Designing a minibinder against an Algoriphagus universal stress protein

How can a small protein cover a greasy helical patch surrounded by lysines and glutamates? That is the problem posed by this site on a universal stress protein family member from Algoriphagus. All structures and binding outcomes here are predicted, not measured.

Target: MAKTILIPTDFTVESLNLAKTALENNSNTTEKLRIILVYGQWTSSSITELLFYSKGQILEVLENEEFKCSCKMLLAKYESIIDQMSIDIFSGTNQNAFENYLEGNKVTEAYIPRNYKLKLKNRNSFNLIPFFTKSKTQLFEVNWNTVSLENSENQKNEISSLFFTHGQIAH

Starting binder, 67 residues: MSEQERERLAMIREEMGGLATEEDRQEYLRILLKVLRKDPNASEKQIRKYIKALARLFPGDSERRNQ

A model of the two together, with the target as the first chain:
Amino acid sequence: MAKTILIPTDFTVESLNLAKTALENNSNTTEKLRIILVYGQWTSSSITELLFYSKGQILEVLENEEFKCSCKMLLAKYESIIDQMSIDIFSGTNQNAFENYLEGNKVTEAYIPRNYKLKLKNRNSFNLIPFFTKSKTQLFEVNWNTVSLENSENQKNEISSLFFTHGQIAH
Amino acid sequence: MSEQERERLAMIREEMGGLATEEDRQEYLRILLKVLRKDPNASEKQIRKYIKALARLFPGDSERRNQ
């Protein structure tokens, strides 16, 4: 029926190229998509710290205005095919926990970057990519052409550098 | 349409003038208006953030084939 697509995020606009590709690949669907943007972060095993940490509080610290605006644009552009788009934290420590997460969320396919390295925001964060690659879910690897904002700022050299002008959009 | 709404649309068109082709600007305007229906009191500063987000997410035709 509806697809559930799992996509790692690092709360950057650049990482949303994964979601953009998933939506483009499914633009002809007649069934709505459920999209989960997931980030890997430990939660403390301390009872005291668990009482003070929730997914909502973790996400509030990690999110930023630019990422939220970009998510709103994706939702608006693809509103006809998106049933739900949500952001989640995965805190499991092993492959079995990741497989249970996939099953519990009824994930049917996933997208990962081929070359882009997802950023880790703090010392409690961890790389989800090995869990994706070892899973049995259908996996799509994505590569995209970008110009680093740092490189663009350093050079001031090309009309397309920061914003990919003349039909291009910068990160 | 009220005078306030006309001024808002004029500001949006001006802000988008530095972006992609006319075809892309029309698509960006379509998307933006959907967002603004759900955020009708968005400030001028917020609208500029939305337009910047559109420019970053949806580059022109050559960038849409990013695979």

Each round mutates the template, the best binder so far, and is judged against it. Mutations carry forward only where stated.

Round 1. Glycine 60 to glutamate and asparagine 66 to alanine alter helix 4 residues without steady target contacts. Is the variant a stronger predicted binder?

Result: No, weaker. The binder shifts, but neither replacement engages the target, so contacts leave the loss unexplained.

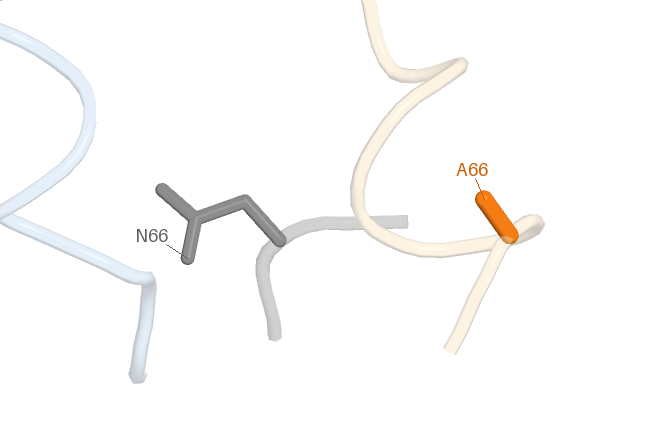
Asparagine 66 to alanine; close-ups show old side chains gray, new ones orange and any target residues blue. Each close-up shows one of several predicted models, with close polar atoms joined by dashes; the text counts only contacts that most of the models share.

Round 2. In helix 3, Arg56 touches target Val13 and salt-bridges Glu66; in helix 4, Glu63 grazes target Phe164. True or false: arginine 56 to lysine with glutamate 63 to asparagine favors predicted binding?

Result: False; it is about unchanged. Despite a shifted pose, Lys56 keeps both contacts, suggesting either positive side chain serves. Asn63 makes no lasting contact.

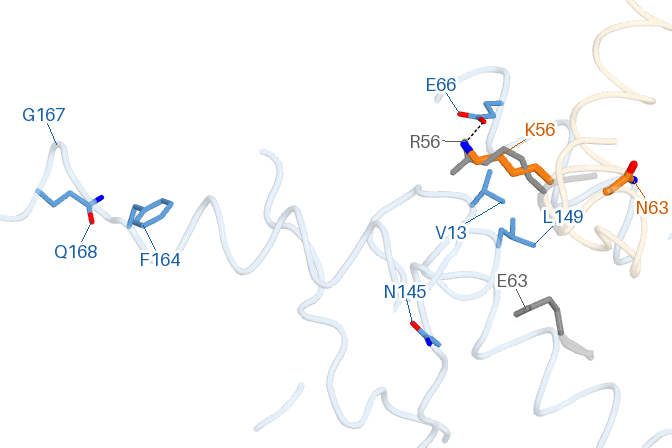
Arginine 56 to lysine and glutamate 63 to asparagine, with target Val13, Glu66 and Phe164.

Round 3. In helix 2, Ile31 touches target Met73 and Lys77, and Val35 also meets that methionine. How do isoleucine 31 to glutamine and valine 35 to alanine affect predicted binding?

Result: Very negatively. No reliable complex emerges. Added polarity and lost bulk probably leave target Met73 poorly covered.

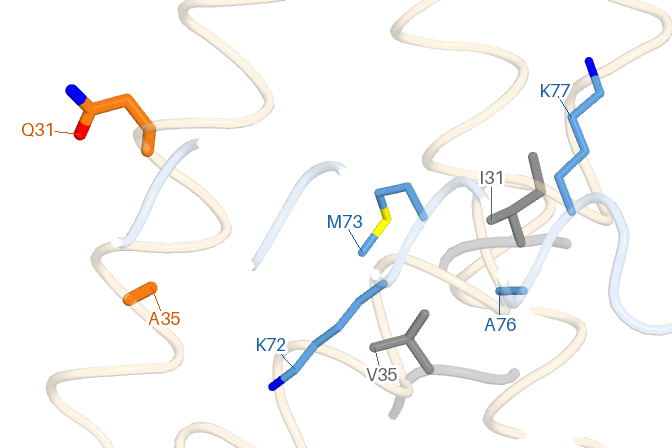
Isoleucine 31 to glutamine and valine 35 to alanine, with target Met73 and Lys77.

Round 4. Loop residue Phe58 nestles among target Lys20, Met73, Leu74, Lys77 and Tyr78; the binder's terminal Gln67 has no steady partner. Does predicted binding rise after phenylalanine 58 to methionine and glutamine 67 to leucine?

Result: No, it falls sharply, and the binder's placement becomes uncertain. Losing the ring is the likelier cause, though neither mutation is isolated.

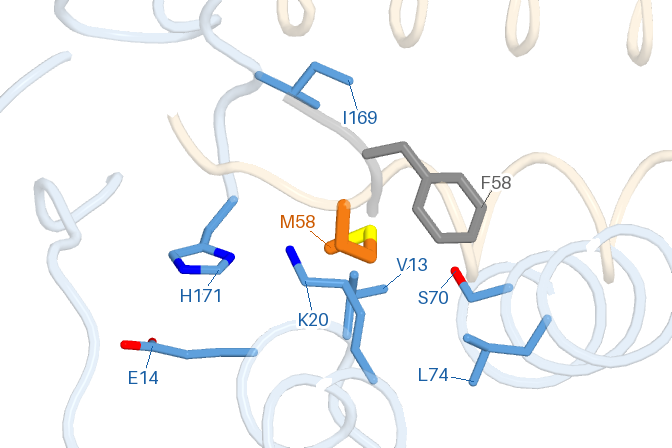
Phenylalanine 58 to methionine, with target Lys20 and Leu74.

Round 5. In helix 2, Lys34 touches target Ala76 and salt-bridges Glu79, while binder Phe58 fills its pocket. Do lysine 34 to glutamate and phenylalanine 58 to leucine help, hurt or leave predicted binding alone?

Result: They hurt greatly, leaving no dependable pose. Repulsion from target Glu79 and an underfilled pocket could both contribute.

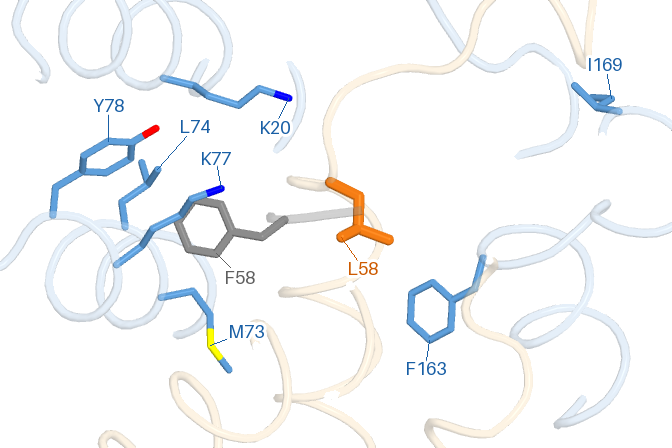
Phenylalanine 58 to leucine, with target Met73, Leu74 and Tyr78.

Round 6. Phenylalanine 58 to lysine changes only that pocket residue. Is the design expected to bind better or worse?

Result: Far worse, with no convincing docked arrangement. A flexible, charged chain seems a poor substitute for a ring against largely nonpolar walls.

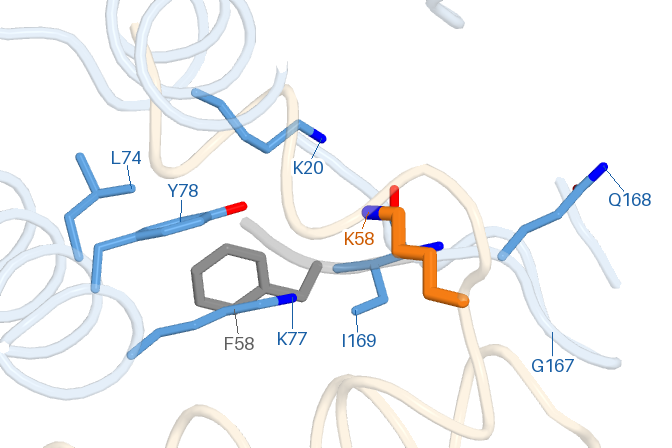
Phenylalanine 58 to lysine, with target Lys20, Leu74 and Lys77.

Round 7. In helix 3, Leu57 contacts target Leu16, Ser70 and Leu74, with a backbone hydrogen bond to Lys20; binder loop residue Pro59 brushes that lysine. Do leucine 57 to alanine and proline 59 to asparagine make a stronger predicted binder?

Result: No, a much weaker one that cannot be placed reliably. Alanine probably leaves a cavity, and removing proline may loosen the loop.

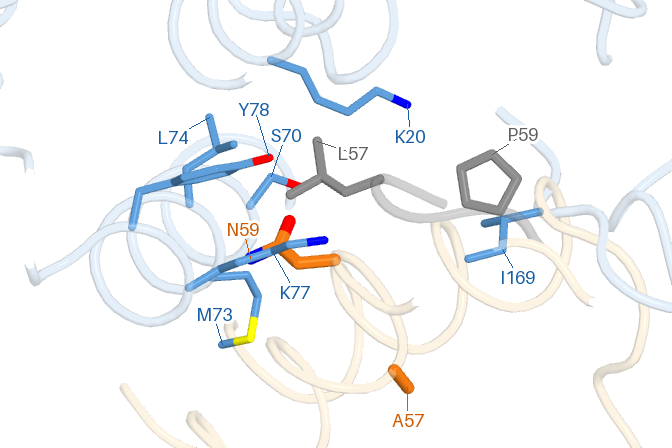
Leucine 57 to alanine and proline 59 to asparagine, with target Lys20, Ser70 and Leu74.

Round 8. Ile31 rests against target Met73 and Lys77; Asp61, in binder helix 4, lacks steady contacts. True or false: isoleucine 31 to arginine with aspartate 61 to asparagine favors predicted binding?

Result: False; binding is strongly disfavored, and the modelled pose is unreliable. Arginine plausibly disrupts nonpolar packing and repels target Lys77.

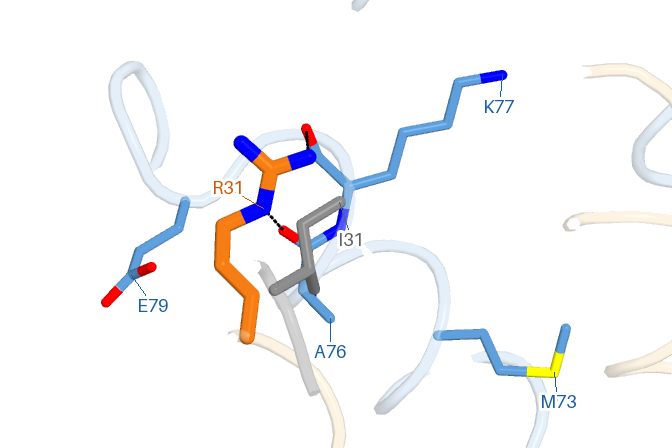
Isoleucine 31 to arginine, with target Met73 and Lys77.

Round 9. Gly60, in helix 4, has no steady target partner. What is the predicted effect of glycine 60 to proline?

Result: Positive, and this becomes the template. Pro60 also lacks a partner; the pose shifts and Leu57 leaves target Leu16. Proline may stiffen the backbone near Phe58, as round 1's glutamate would not.

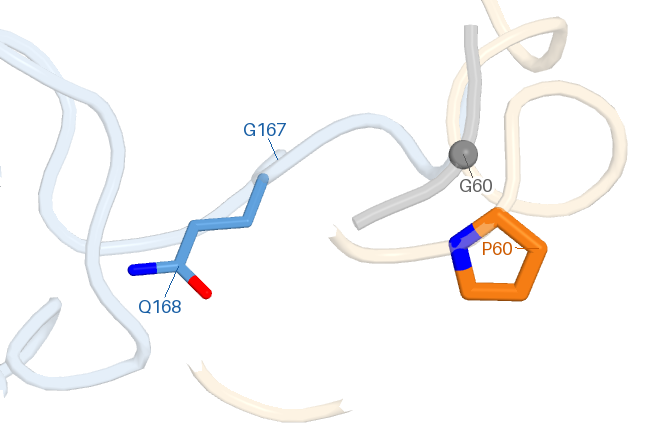
Glycine 60 to proline, with target Gly167 and Gln168.

Round 10. Loop residue Asp39 lacks steady contacts, while Leu57 meets target Lys20, Ser70 and Leu74. Does predicted binding rise after aspartate 39 to glutamate and leucine 57 to isoleucine?

Result: Yes, and both join the template. Glu39 salt-bridges target Lys72. Ile57 keeps the backbone bond and touches target Val13, Leu16 and Leu74. The binder shifts, its Gln46 losing a hydrogen bond to target Glu65. Longer reach and altered packing may both help.

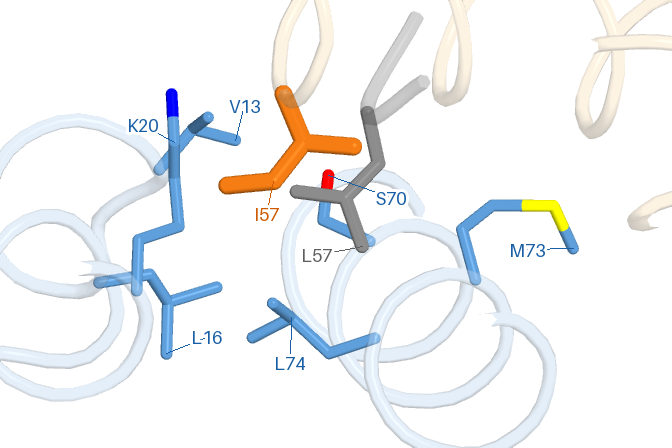
Leucine 57 to isoleucine, with target Val13, Leu16 and Leu74.

Round 11. Loop residue Thr21 has no steady partner; Glu39 pairs with target Lys72. Are threonine 21 to serine and glutamate 39 to aspartate helpful, harmful or neutral for predicted binding?

Result: Very harmful. Neither replacement holds a contact, and aspartate is probably too short for the bridge. As the binder moves, Lys34 loses packing against target Glu79, and Ile57 against target Val13.

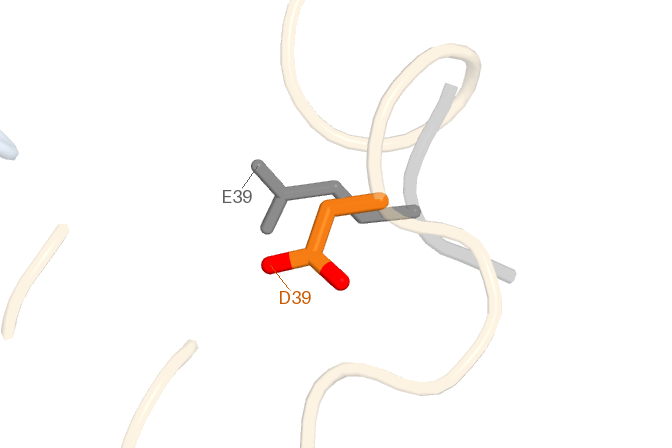
Glutamate 39 to aspartate.

Round 12. Glutamine 4 to isoleucine and arginine 8 to leucine alter helix 1 residues without steady target contacts. Is binding expected to be better or worse?

Result: Better, and the template takes both. Neither engages the target, but Arg37 gains a salt bridge to target Glu79, while Ile57 loses target Val13. The benefit seems indirect, perhaps through the binder's fold.

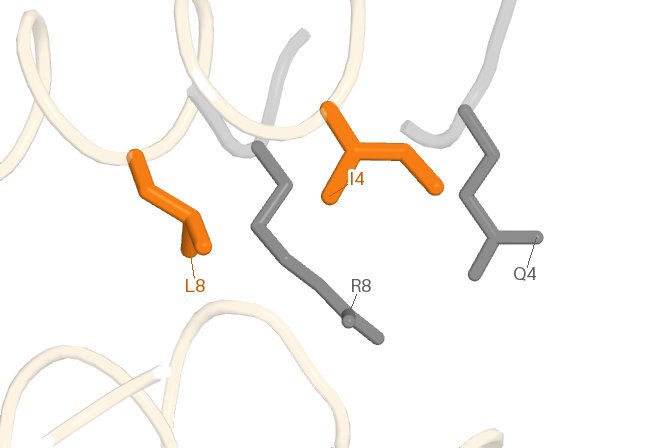
Glutamine 4 to isoleucine and arginine 8 to leucine.

Round 13. Lys34 and Arg56 pair with target Glu79 and Glu66, respectively. Do lysine 34 to histidine and arginine 56 to lysine give a stronger predicted binder?

Result: No, weaker. Lys56 preserves its contacts, but His34 only skims target Ala76 and Glu79. In the shifted pose, binder Lys38 replaces Arg37 in bridging that glutamate. Given round 2, the shorter, mostly uncharged histidine is the likelier cause.

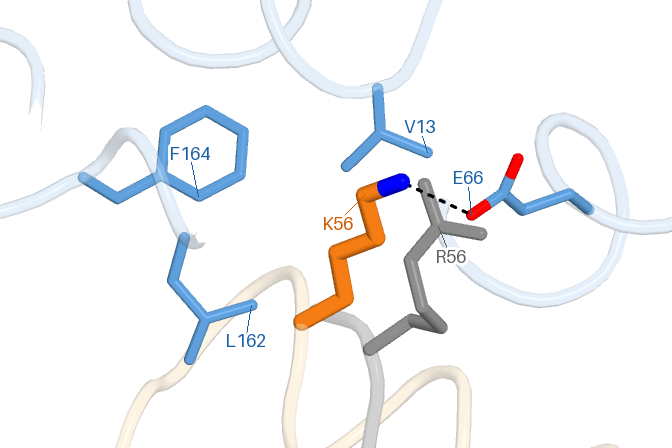
Arginine 56 to lysine, with target Val13 and Glu66.

Round 14. Ile31 now touches just target Lys77, and Lys34 meets target Ala76 and Glu79. True or false: isoleucine 31 to glutamine with lysine 34 to leucine favors predicted binding?

Result: False; it drops steeply, with no trustworthy pose. Leucine cannot form the salt bridge, and glutamine probably packs poorly.

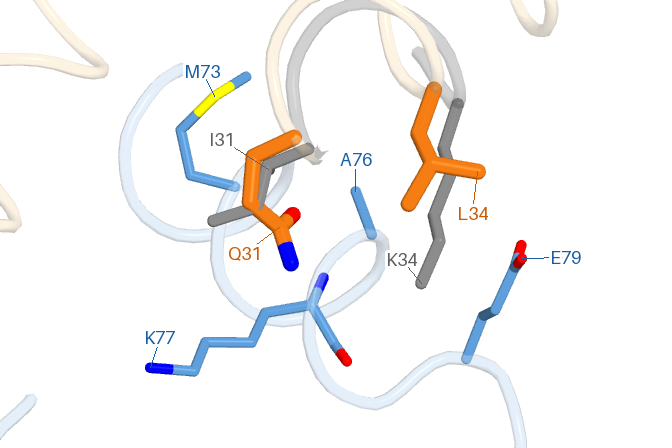
Isoleucine 31 to glutamine and lysine 34 to leucine, with target Lys77 and Glu79.

Round 15. Phe58 still occupies its pocket; Arg65, in helix 4, lacks steady contacts. What is the predicted effect of phenylalanine 58 to valine with arginine 65 to tryptophan?

Result: Negative. Val58 reaches only target Lys77 and Trp65 finds no partner, although Ile57 gains target Ser70. Valine appears too small.

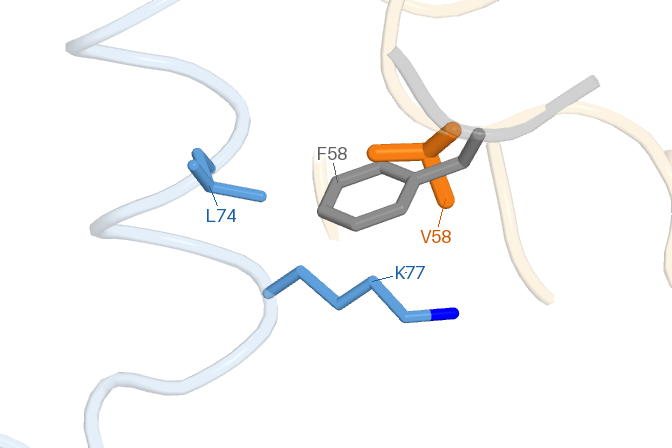
Phenylalanine 58 to valine, with target Leu74 and Lys77.

Round 16. Phenylalanine 58 to tyrosine adds a hydroxyl to the ring in that pocket. Does predicted binding rise?

Result: No, it falls. The pose shifts, and Tyr58 retains target Lys20, Leu74 and Lys77 but loses Met73 and Tyr78. The hydroxyl may keep the ring from seating fully.

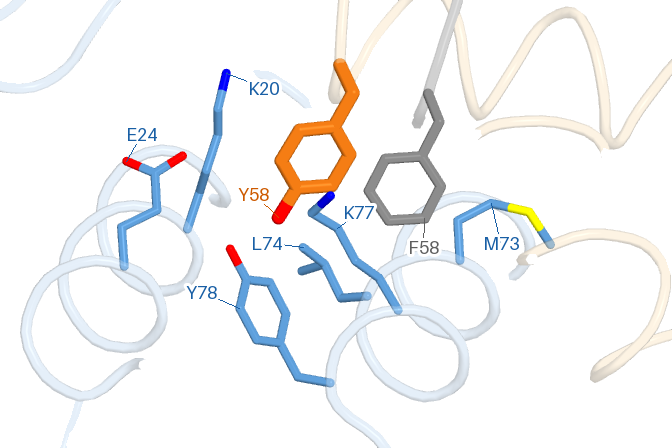
Phenylalanine 58 to tyrosine, with target Lys20, Met73 and Tyr78.

Round 17. In helix 3, Tyr50 lies against target Cys69, Lys72 and Met73, hydrogen-bonding to the lysine. Is tyrosine 50 to aspartate predicted to help, hurt or be neutral?

Result: Roughly neutral, so the template stays. Asp50 salt-bridges target Lys72 and still touches Met73. After a shift, binder Glu39, Lys52 and Pro59 gain packing against target Lys72, Ile159 and Phe163, respectively. These gains may offset the missing ring.

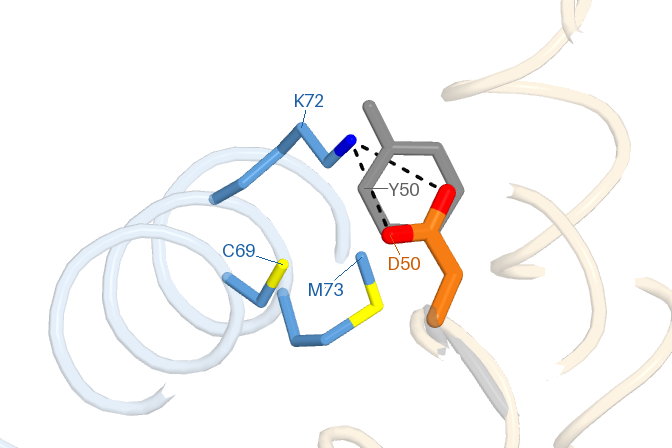
Tyrosine 50 to aspartate, with target Cys69, Lys72 and Met73.

The best design comes from round 12, carries Ile4, Leu8, Glu39, Ile57 and Pro60, and is predicted to bind far better than the start, with a confidently modelled interface.

Final binder: MSEIERELLAMIREEMGGLATEEDRQEYLRILLKVLRKEPNASEKQIRKYIKALARIFPPDSERRNQ

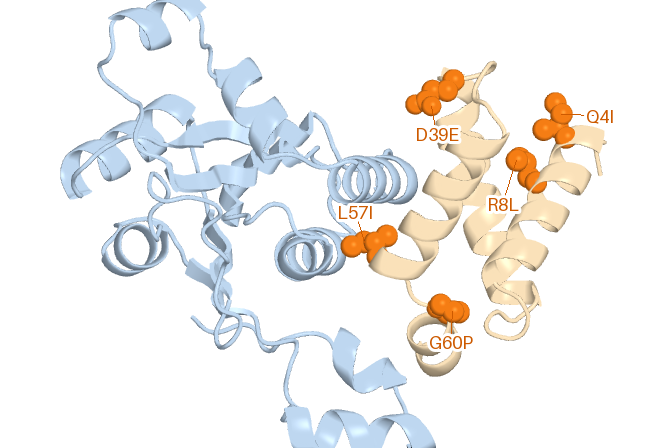
The final complex, with target pale blue, binder pale orange and changed side chains as orange spheres.

The predictions favor a nonpolar center: Phe58 in the pocket around target Leu74, a bulky aliphatic residue such as Ile57 beside it, Ile31 against target Lys77, and Val35 and Leu54 over target Met73. Around it they favor complementary charges: Lys34 and Arg37 for target Glu79, Glu39 for target Lys72, Glu27 for target Lys77, and arginine or lysine at 56 for target Glu66. Several of these preferences rest on paired mutations or modelled contacts alone.

Binder position 50 accepts tyrosine or aspartate, while Pro60 and the Ile4 and Leu8 pair appear to help indirectly. The predictions argue against replacing Phe58, making position 31 polar, shrinking 35 or 57, removing the positive charge at 34, or shortening Glu39.